Interviewer: The target is a carboxypeptidase regulatory-like domain-containing protein from Deinococcus, and the binder is an 80-residue minibinder. Here are the two starting sequences.
Target: MKLKLSRITLIFATLASASLTACGAPPPVSPPTQNQNPKPSPEPNPNPGTARPFHMMGVVKNSQGKPLANVQVGADNTVIDGSEVWTVTDGQGHYDLDFSNFPILNSWTATANFPVNYHGQPYTFYPEVDTTAPFLGQDGAVRNFTLKLTGPSSGGGYHGALLYANYGLSEAGEMPEFNDVEYQLMPDGPLIDGTTGDSFTLKWAQLPFEVPQGRYTITARSLSGKGPLWLKTRGGSYGPSATLNMEYTAGTGMTLSVDIVHPHQ
Starting design: MSKQKRIAKFLRKLYKAAQKEYKNKKTKEAEKKLEKLIEKFQDDNDDLDDDEKIKKVRLYKGVLILEYEGGGRSPWELLQ

Folding the sequences together gives this model.
């Protein structure tokens, strides 16, 4: 039976302040792979890919192999609710979560949160762990995470944003024919992980359409030449293009939404 | 009245009905009322194609979700 405790109750994060330099007080061991603990006999330096008791270690990268700094990585005990321990990745995307102060022998699971300010909006994304298998505290684990911007999520659902088009309900214009509209969706600068996105040419039957997490501009045209199509975001004004910020929409997830009319002439 | 104008007028009516039912917080009853409105509209308008025929309606946490026979889907937020 898992006891439910408030998340506020217990965070012993060894915040290796993530810039590695705040740890930057730690004595170097490496020769310098580090070992900060005094002990009676030599202990092997930790390496990527070698587990240590009561440590969870690894890297966080995007899908192109770029390391991601400032990702929050945590271990949660499967028996004791509220027993999460957290750290943050450094500039090389590395982390070492030391939970030896909670030497609970039963199972732990890994998670990661990537908070991002993107075009003035706060978002949290969830890099995917290489295995969801629990590990015993005395065994430790190596767990690597990948930030995926599209595709199926291992926990169900998908990683990307879904593009929806809605016909305008206002008196500002006439509703277009559904199958007469072609959309052009173009990235507005880099995606949430700094990478370059693709453009898309889409029709109604393809919607909702999953795109990599990012900000986009969108235009539309009539395939039969019935005149201009204007677009707006919710709360915006109709115009020949719209800029779509990602918004969470209940029941649909992360969305890019646009309303479309033939404007009155 | 043209087909597109009949559809637009109906969608505005359906949206207003959904906003009213959302405030009443009886989701399953609300969906059934919206389904009846859709059924009547589609019975009265036999010139709709699959992209224009609504297959399913859901109310979920303040969103009206319409799924069309042709595969398209429109979420409408009810709190504006």
């Amino acid at each position: 039976m898992k006891l439910k405790l408030s998340r506020i109750t217990l965070i012993f994060a060894t915040l290796a302040s993530a810039s590695l330099t705040a740890c930057g007080a730690p004595p170097p061991v490496s020769p310098p792979t580090q070992n900060q603990n005094p002990k009676p006999s030599p202990e092997p330096n930790p390496n990527p890919g070698t587990a240590r008791p009561f440590h969870m270690m690894g890297v966080v990268k995007n899908s192109q192999g770029k390391p991601l700094a400032n990702v929050q990585v945590g271990a949660d005990n499967t028996v004791i609710d509220g027993s999460e321990v957290w750290t943050v990745t450094d500039g090389q995307g590395h982390y070492d979560l030391d939970f030896s102060n909670f030497p609970i022998l039963n199972s732990w699971t890994a998670t990661a949160n990537f908070p991002v300010n993107y075009h003035g909006q706060p978002y949290t994304f969830y890099p995917e762990v290489d295995t969801t298998a629990p590990f015993l505290g005395q065994d430790g684990a190596v767990r690597n995470f990948t930030l995926k911007l599209t595709g199926p999520s291992s926990g169900g659902g998908y990683h990307g944003a879904l593009l929806y088009a809605n016909y305008g309900l206002s008196e500002a214009g006439e509703m277009p024919e559904f199958n007469d509209v072609e959309y052009q969706l173009m990235p507005d600068g880099p995606l949430i992980d700094g990478t370059t996105g693709d453009s898309f040419t889409l029709k109604w039957a393809q919607l909702p359409f999953e795109v990599p997490q990012g900000r986009y501009t969108i235009t539309a045209r009539s395939l039969s030449g019935k005149g201009p199509l204007w677009l707006k975001t919710r709360g915006g004004s109709y115009g020949p293009s719209a800029t779509l910020n990602m918004e969470y929409t209940a029941g649909t997830g992360m969305t890019l939404s646009v309303d479309i009319v033939h404007p009155h002439q | 009245m043209s087909k597109q104008k009949r559809i637009a007028k109906f969608l505005r009516k359906l949206y207003k009905a959904a906003q009213k039912e959302y405030k009443n917080k009886k989701t399953k009853e609300a969906e059934k009322k919206l389904e009846k409105l859709i059924e009547k509209f589609q019975d009265d308008n036999d010139d709709l194609d699959d992209d224009e025929k609504i297959k399913k309606v859901r109310l979920y946490k303040g969103v009206l979700i319409l799924e069309y026979e042709g595969g398209g889907r429109s979420p409408w937020e009810l709190l504006q």
How does this starting design sit?

Designer: In the model, the binder's first helix runs along target loops: Gln4 touches Glu177, Ile7 and Ala8 meet Met175, and Arg12 and Tyr15 lie against Leu169, with Arg12 also salt-bridged to Glu171. The binder's strands cover the rest. Tyr68 rests on the target's Phe178 and Trp204, while Pro75, Trp76 and Glu77 line a strip that includes Tyr164, Asn166 and Arg234. All of this is computed, not measured: a structure prediction model supplies the poses, and its interface score, not a lab assay, sorts good swaps from bad.

Interviewer: Take a mutant with two strand swaps, Y68L and R73K. How does it fare?

Designer: It is predicted to be strongly damaging, so the running best stays as it is. Tyr68 covers the target's Phe178 and Trp204, and Arg73 lies on Tyr164. The model finds no reliable placement for the mutant, so its new contacts can't be read. Losing the aromatic ring at 68 may matter, but the pair can't be separated.

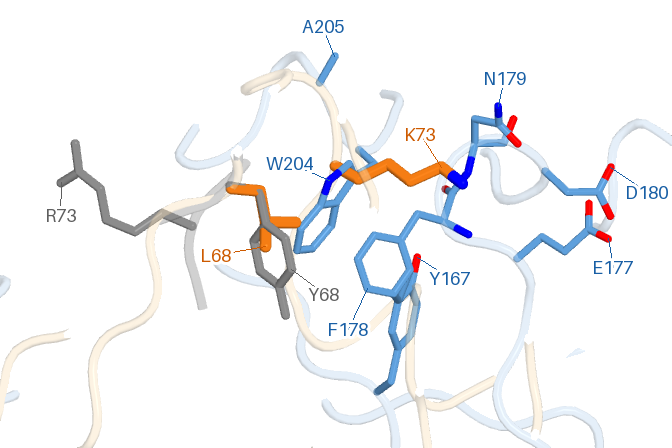
Y68L and R73K laid onto the earlier design's pose, with the old side chains gray, the new ones orange and target residues including Phe178 and Trp204 blue. In every panel, a dashed line is a polar contact in that particular model; the text counts only contacts that most of the models share.

Interviewer: Next come Y60H, on the first strand, and S74E, on the third.

Designer: Together they are predicted to be severely damaging, and neither is kept. Tyr60 touches the target's Ala250 and Gly251, and the Ser74 side chain hydrogen-bonds to the backbone of Ala165. The mutant's pose is too uncertain to compare. Glutamate is larger than serine and charged, which perhaps suits that snug spot poorly.

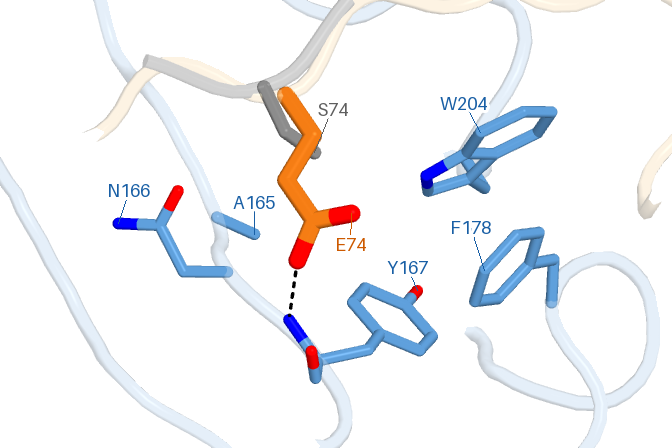
S74E beside the target's Ala165, Asn166 and Tyr167.

Interviewer: What about Q4R near the start of the helix, with W76L on the third strand?

Designer: This mutant is predicted to be damaging, though less drastically. Gln4 touches the target's Glu177, and Trp76 covers Asn166 and Leu169. Arginine could in principle pair with Glu177, so charge offers no obvious objection there. The smaller leucine probably covers less than tryptophan, but without a dependable pose that stays a guess. The running best is unchanged.

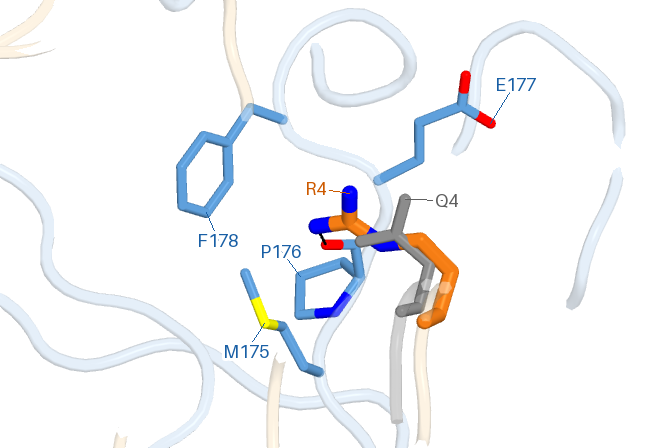
Q4R beside the target's Met175, Pro176 and Glu177.

Interviewer: And K61F, in a loop, with E77Q, on the third strand?

Designer: A heavily damaging pair, by prediction, and it is dropped. Lys61 only touches the target's Ala250, whereas Glu77 forms a salt bridge with Arg234. Glutamine is neutral, so it can't keep that salt bridge, a likely part of the loss. The model gives no trustworthy view of what replaces it.

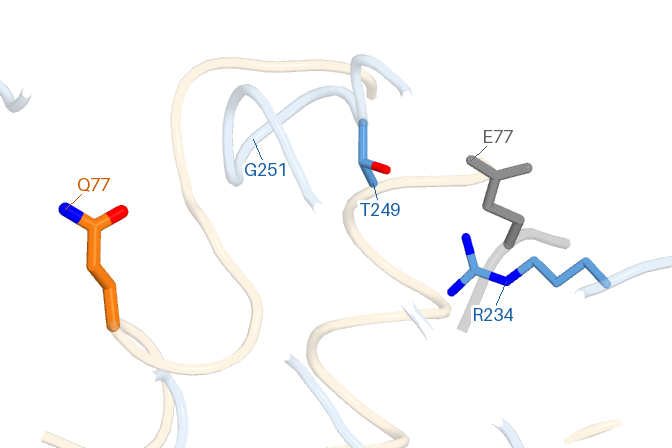
E77Q laid onto the earlier design's pose, near the target's Arg234, Thr249 and Gly251.

Interviewer: Now two lysines at the edge: E52K in a loop and G72K at the third strand.

Designer: The prediction is again strongly damaging, and the running best holds. Both positions start with only marginal contacts, Glu52 with the target's Phe178 and Gly72 with Trp204 and Leu207. Going from glycine to lysine adds a long side chain where there was none, so crowding is plausible. The mutant's own contacts remain unresolved.

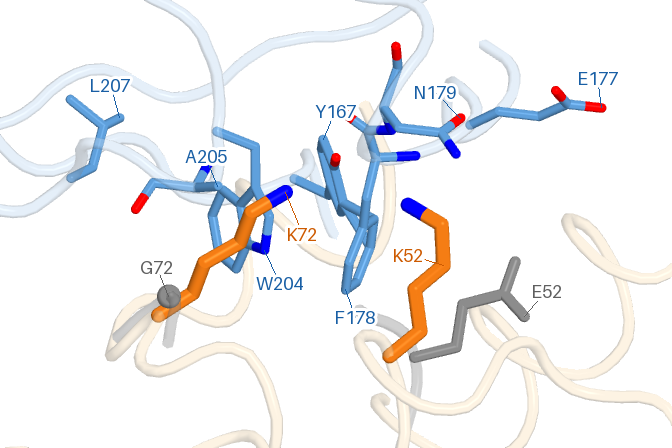
G72K and E52K laid onto the earlier design's pose, near the target's Phe178, Trp204 and Leu207.

Interviewer: Back on the helix, the next mutant carries K5E and L11H.

Designer: It is predicted to be highly damaging, and both swaps are left out. Lys5 sits at the fringe near the target's Glu174, and Leu11 grazes Leu169 and Met175. K5E puts a negative charge near another negative charge, while L11H puts a more polar side chain among greasy ones. Either could hurt; the model's unsettled pose doesn't say which.

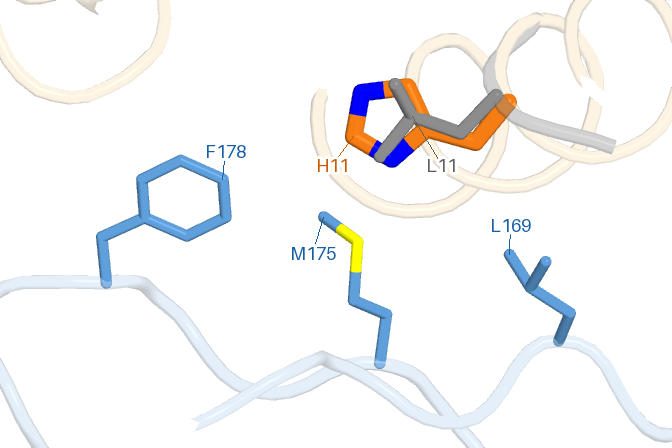
L11H laid onto the earlier design's pose, near the target's Leu169, Met175 and Phe178.

Interviewer: How about R12Y on the helix with Y60L on the first strand?

Designer: Very damaging, according to the prediction, so nothing carries over. Arg12 lies on the target's Leu169 and salt-bridges Glu171; Tyr60 touches Ala250 and Gly251. Tyrosine has no positive charge to offer Glu171, which may explain part of the drop. The new interface isn't modelled confidently.

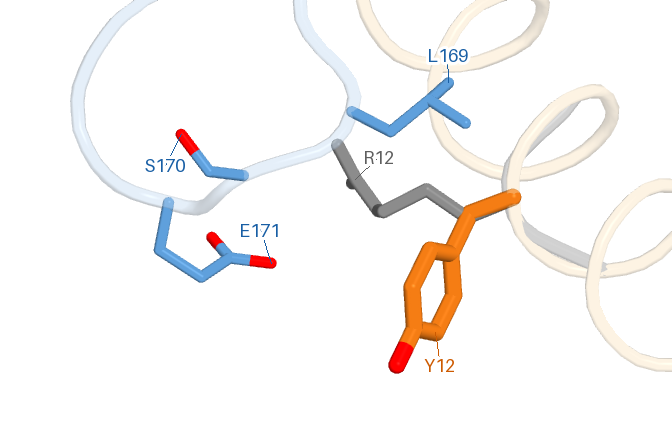
R12Y laid onto the earlier design's pose, near the target's Leu169, Ser170 and Glu171.

Interviewer: Then two neighbours on the third strand change: P75L and E77Y.

Designer: This mutant is predicted to be hugely advantageous and becomes the running best, with both swaps carried forward. Leu75 keeps the contact with the target's Tyr164, adds Thr252, and its backbone still hydrogen-bonds to Asn166, though no longer to Arg234. Tyr77 gives up the salt bridge with Arg234 but still lies on it, and gains contact and a hydrogen bond with Thr249. The extra reach onto the threonines probably helps; the two swaps share the credit.

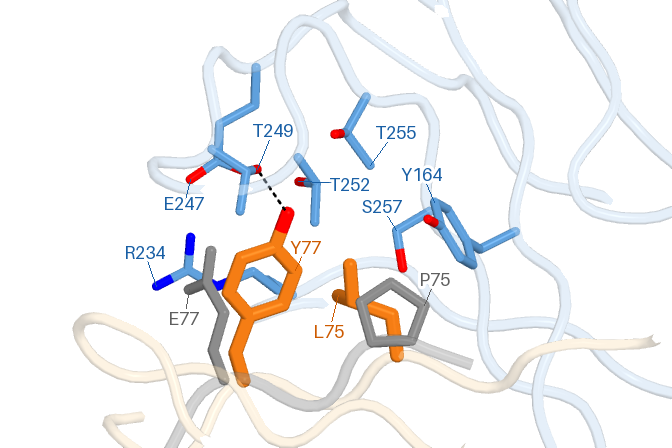
P75L and E77Y beside the target's Tyr164, Arg234, Thr249 and Thr252.

Interviewer: On that new background, what do Q4D and D51N do?

Designer: They are predicted to be severely damaging, and the running best stands. Gln4 touches the target's Glu177 and hydrogen-bonds to the backbone of Pro176; Asp4 loses both and brings a negative charge close to Glu177, a likely source of repulsion. Asn51 keeps the hydrogen bond to Asn179, so that side offers less of an explanation.

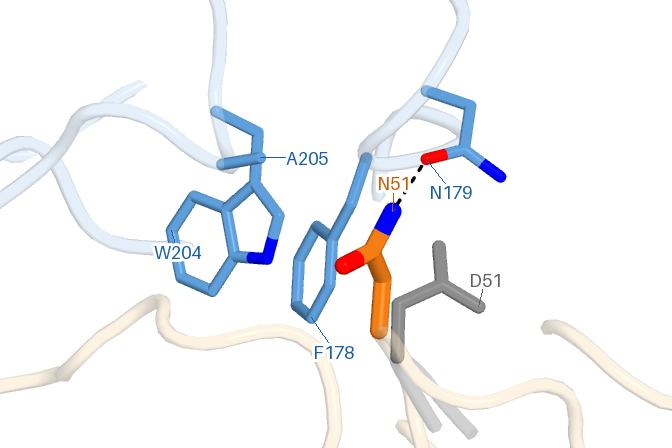
D51N beside the target's Phe178, Asn179 and Trp204.

Interviewer: R73K returns, this time with Q80E at the far end of the chain.

Designer: Now the pair is predicted to be advantageous, and both swaps join the running best. Lys73 still touches the target's Pro208, and its backbone pairs with that of Leu207. Gln80 has no steady partner, whereas Glu80 forms a salt bridge with Arg234, an attraction of opposite charges that plausibly contributes. R73K fell with Y68L earlier, so lysine here is evidently not ruinous in itself, at least on this background.

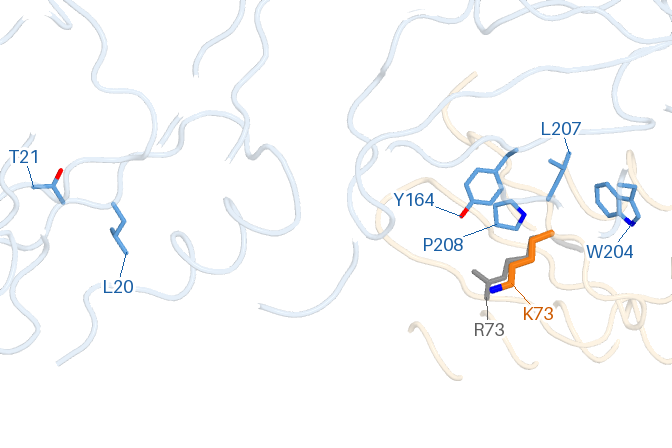
R73K beside the target's Tyr164, Leu207 and Pro208.

Interviewer: K61F also comes back, paired with G70L, both in loops.

Designer: Once more the prediction is strongly damaging, and the running best is kept. Lys61 touches the target's Ala250 and Gly70 scarcely reaches Ala205. K61F has now failed in two different pairings, which hints that a bulky greasy ring is unwelcome there, though neither mutant isolates it. The pose is too poorly defined to show why.

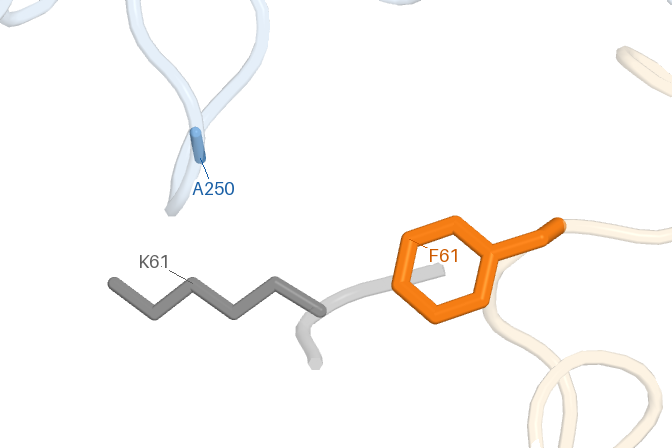
K61F laid onto the earlier design's pose, near the target's Ala250.

Interviewer: What if I7F on the helix is combined with Y77E, which restores the original glutamate?

Designer: That is predicted to be greatly damaging, so Tyr77 stays. It touches the target's Arg234 and Thr249 and hydrogen-bonds to the latter, while Ile7 lies on Met175. Glutamate could still attract Arg234, but it lacks tyrosine's broad ring. Phenylalanine at 7 may be too large, and with no firm pose the blame can't be divided.

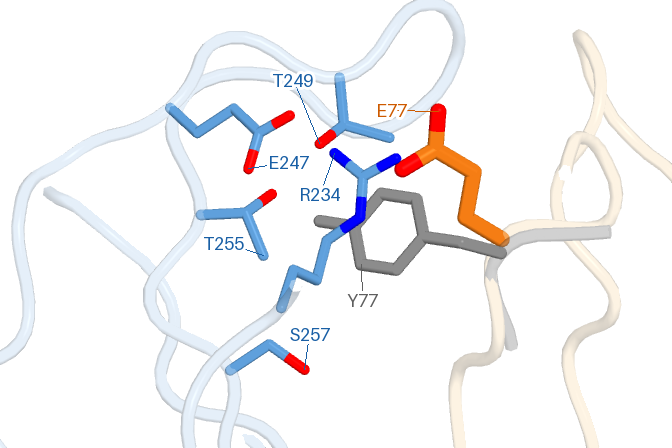
Y77E laid onto the earlier design's pose, near the target's Arg234, Glu247 and Thr249.

Interviewer: Two helix swaps follow: I7T and R12F.

Designer: They come out as severely damaging in the prediction, and neither is adopted. Thr7 still touches the target's Met175, and Phe12 still covers Leu169. But Phe12 loses the contact with Glu171 and the side-chain hydrogen bond to the backbone of Gly168. An uncharged ring can't replace arginine's polar role, which also fits the R12Y result. The binder shifts too, and contacts with Trp204, Phe178 and Thr252 disappear elsewhere.

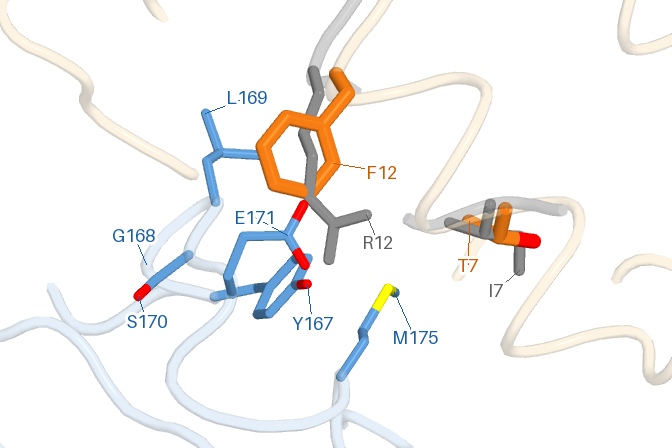
R12F and I7T beside the target's Gly168, Leu169, Glu171 and Met175.

Interviewer: Position 68 gets another try with Y68F, alongside L79D near the end of the chain.

Designer: This mutant is predicted to be advantageous, and both swaps carry forward. Phe68 keeps the contacts with the target's Phe178 and Trp204, so the tyrosine's hydroxyl seems dispensable. Leu79 has no steady contact, but Asp79 forms a salt bridge with Arg234. That new charge pairing is a reasonable explanation, though the gain belongs to the pair.

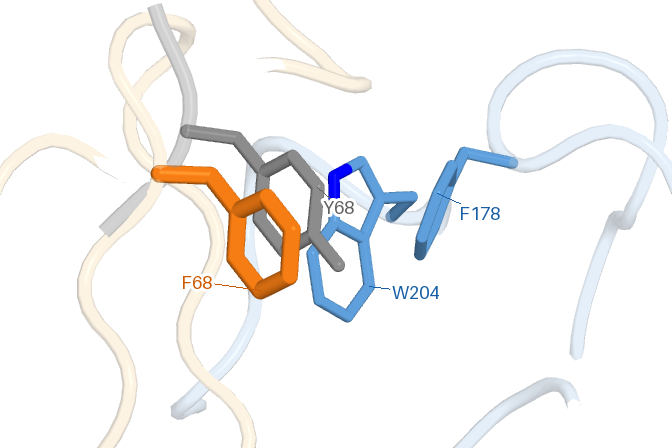
Y68F beside the target's Phe178 and Trp204.

Interviewer: Now F68V and Y77R, both on strands.

Designer: The pair is predicted to be profoundly damaging, and the running best is untouched. Val68 holds on to the target's Trp204 but loses Phe178, as a smaller side chain without a ring might. Arg77 keeps the hydrogen bond to Thr249 and gains a salt bridge with Glu247, yet it also sits close to the like-charged Arg234. New contacts evidently don't guarantee a better prediction.

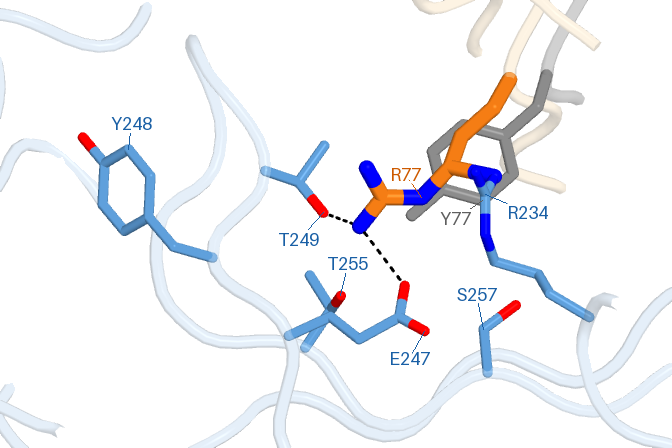
Y77R beside the target's Arg234, Glu247 and Thr249.

Interviewer: And A8V on the helix with E52L in the loop?

Designer: Here too the prediction is strongly damaging, so both are discarded. Val8 still touches the target's Met175 and Leu52 still touches Phe178. The visible losses are elsewhere: Arg12 drops its hydrogen bond to the backbone of Gly168 and its packing on Glu171, and Asp51 loses its hydrogen bond to Asn179. Valine's extra bulk may disturb the helix's fit, but the contacts don't settle it.

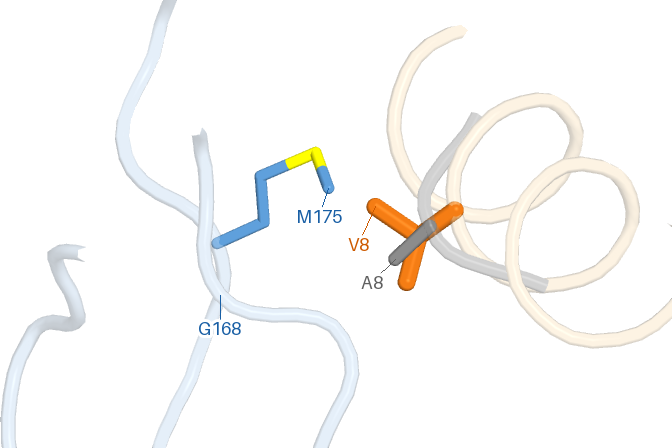
A8V beside the target's Gly168 and Met175.

Interviewer: Which design stands at the end?

Designer: The overall best is the mutant that brought in Y68F and L79D, on top of P75L, E77Y, R73K and Q80E. It is predicted to be far better than the start, with a confidently modelled interface, though whether it really binds is unknown.
Final design: MSKQKRIAKFLRKLYKAAQKEYKNKKTKEAEKKLEKLIEKFQDDNDDLDDDEKIKKVRLYKGVLILEFEGGGKSLWYLDE

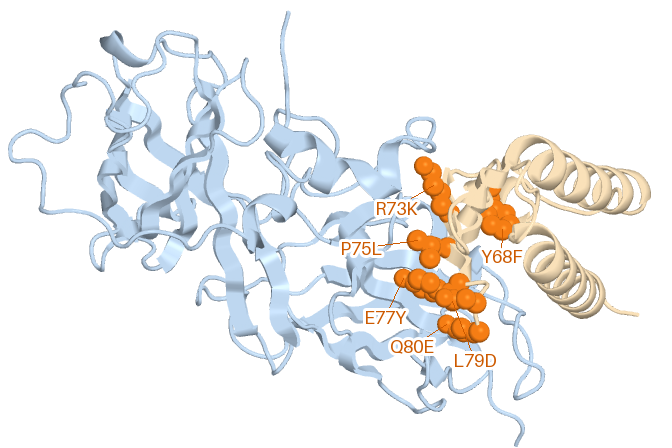
The whole final complex, with the target pale blue, the binder pale orange and the side chains that differ from the start shown as orange spheres.

Interviewer: So what does this target want from a binder?

Designer: The predictions favor a helix that keeps Arg12, whose charge and hydrogen bonding serve the target's Glu171 and Gly168; neither aromatic replacement holds up. Beside it, Ile7 and Ala8 fit Met175, and every change tried there loses, though always in company. Gln4 suits the spot near Glu177 and Pro176, where a negative charge looks especially risky.

On the strands, position 68 appears to want an aromatic ring against Phe178 and Trp204: phenylalanine works, while leucine and valine sit in losing pairs. Leucine at 75 and tyrosine at 77 form a strong combination over Tyr164, Thr249 and Thr252, and glutamate or arginine at 77 fares worse in the pairs tried. Keeping Ser74, Trp76 and Tyr60 is also the safer choice, though their replacements were never tested alone.

Near the chain's end, acidic side chains at 79 and 80 suit the target's Arg234. What to avoid, with the same caution about pairs, is bulk at Gly70 and Gly72, phenylalanine at 61, and lysine or leucine at 52.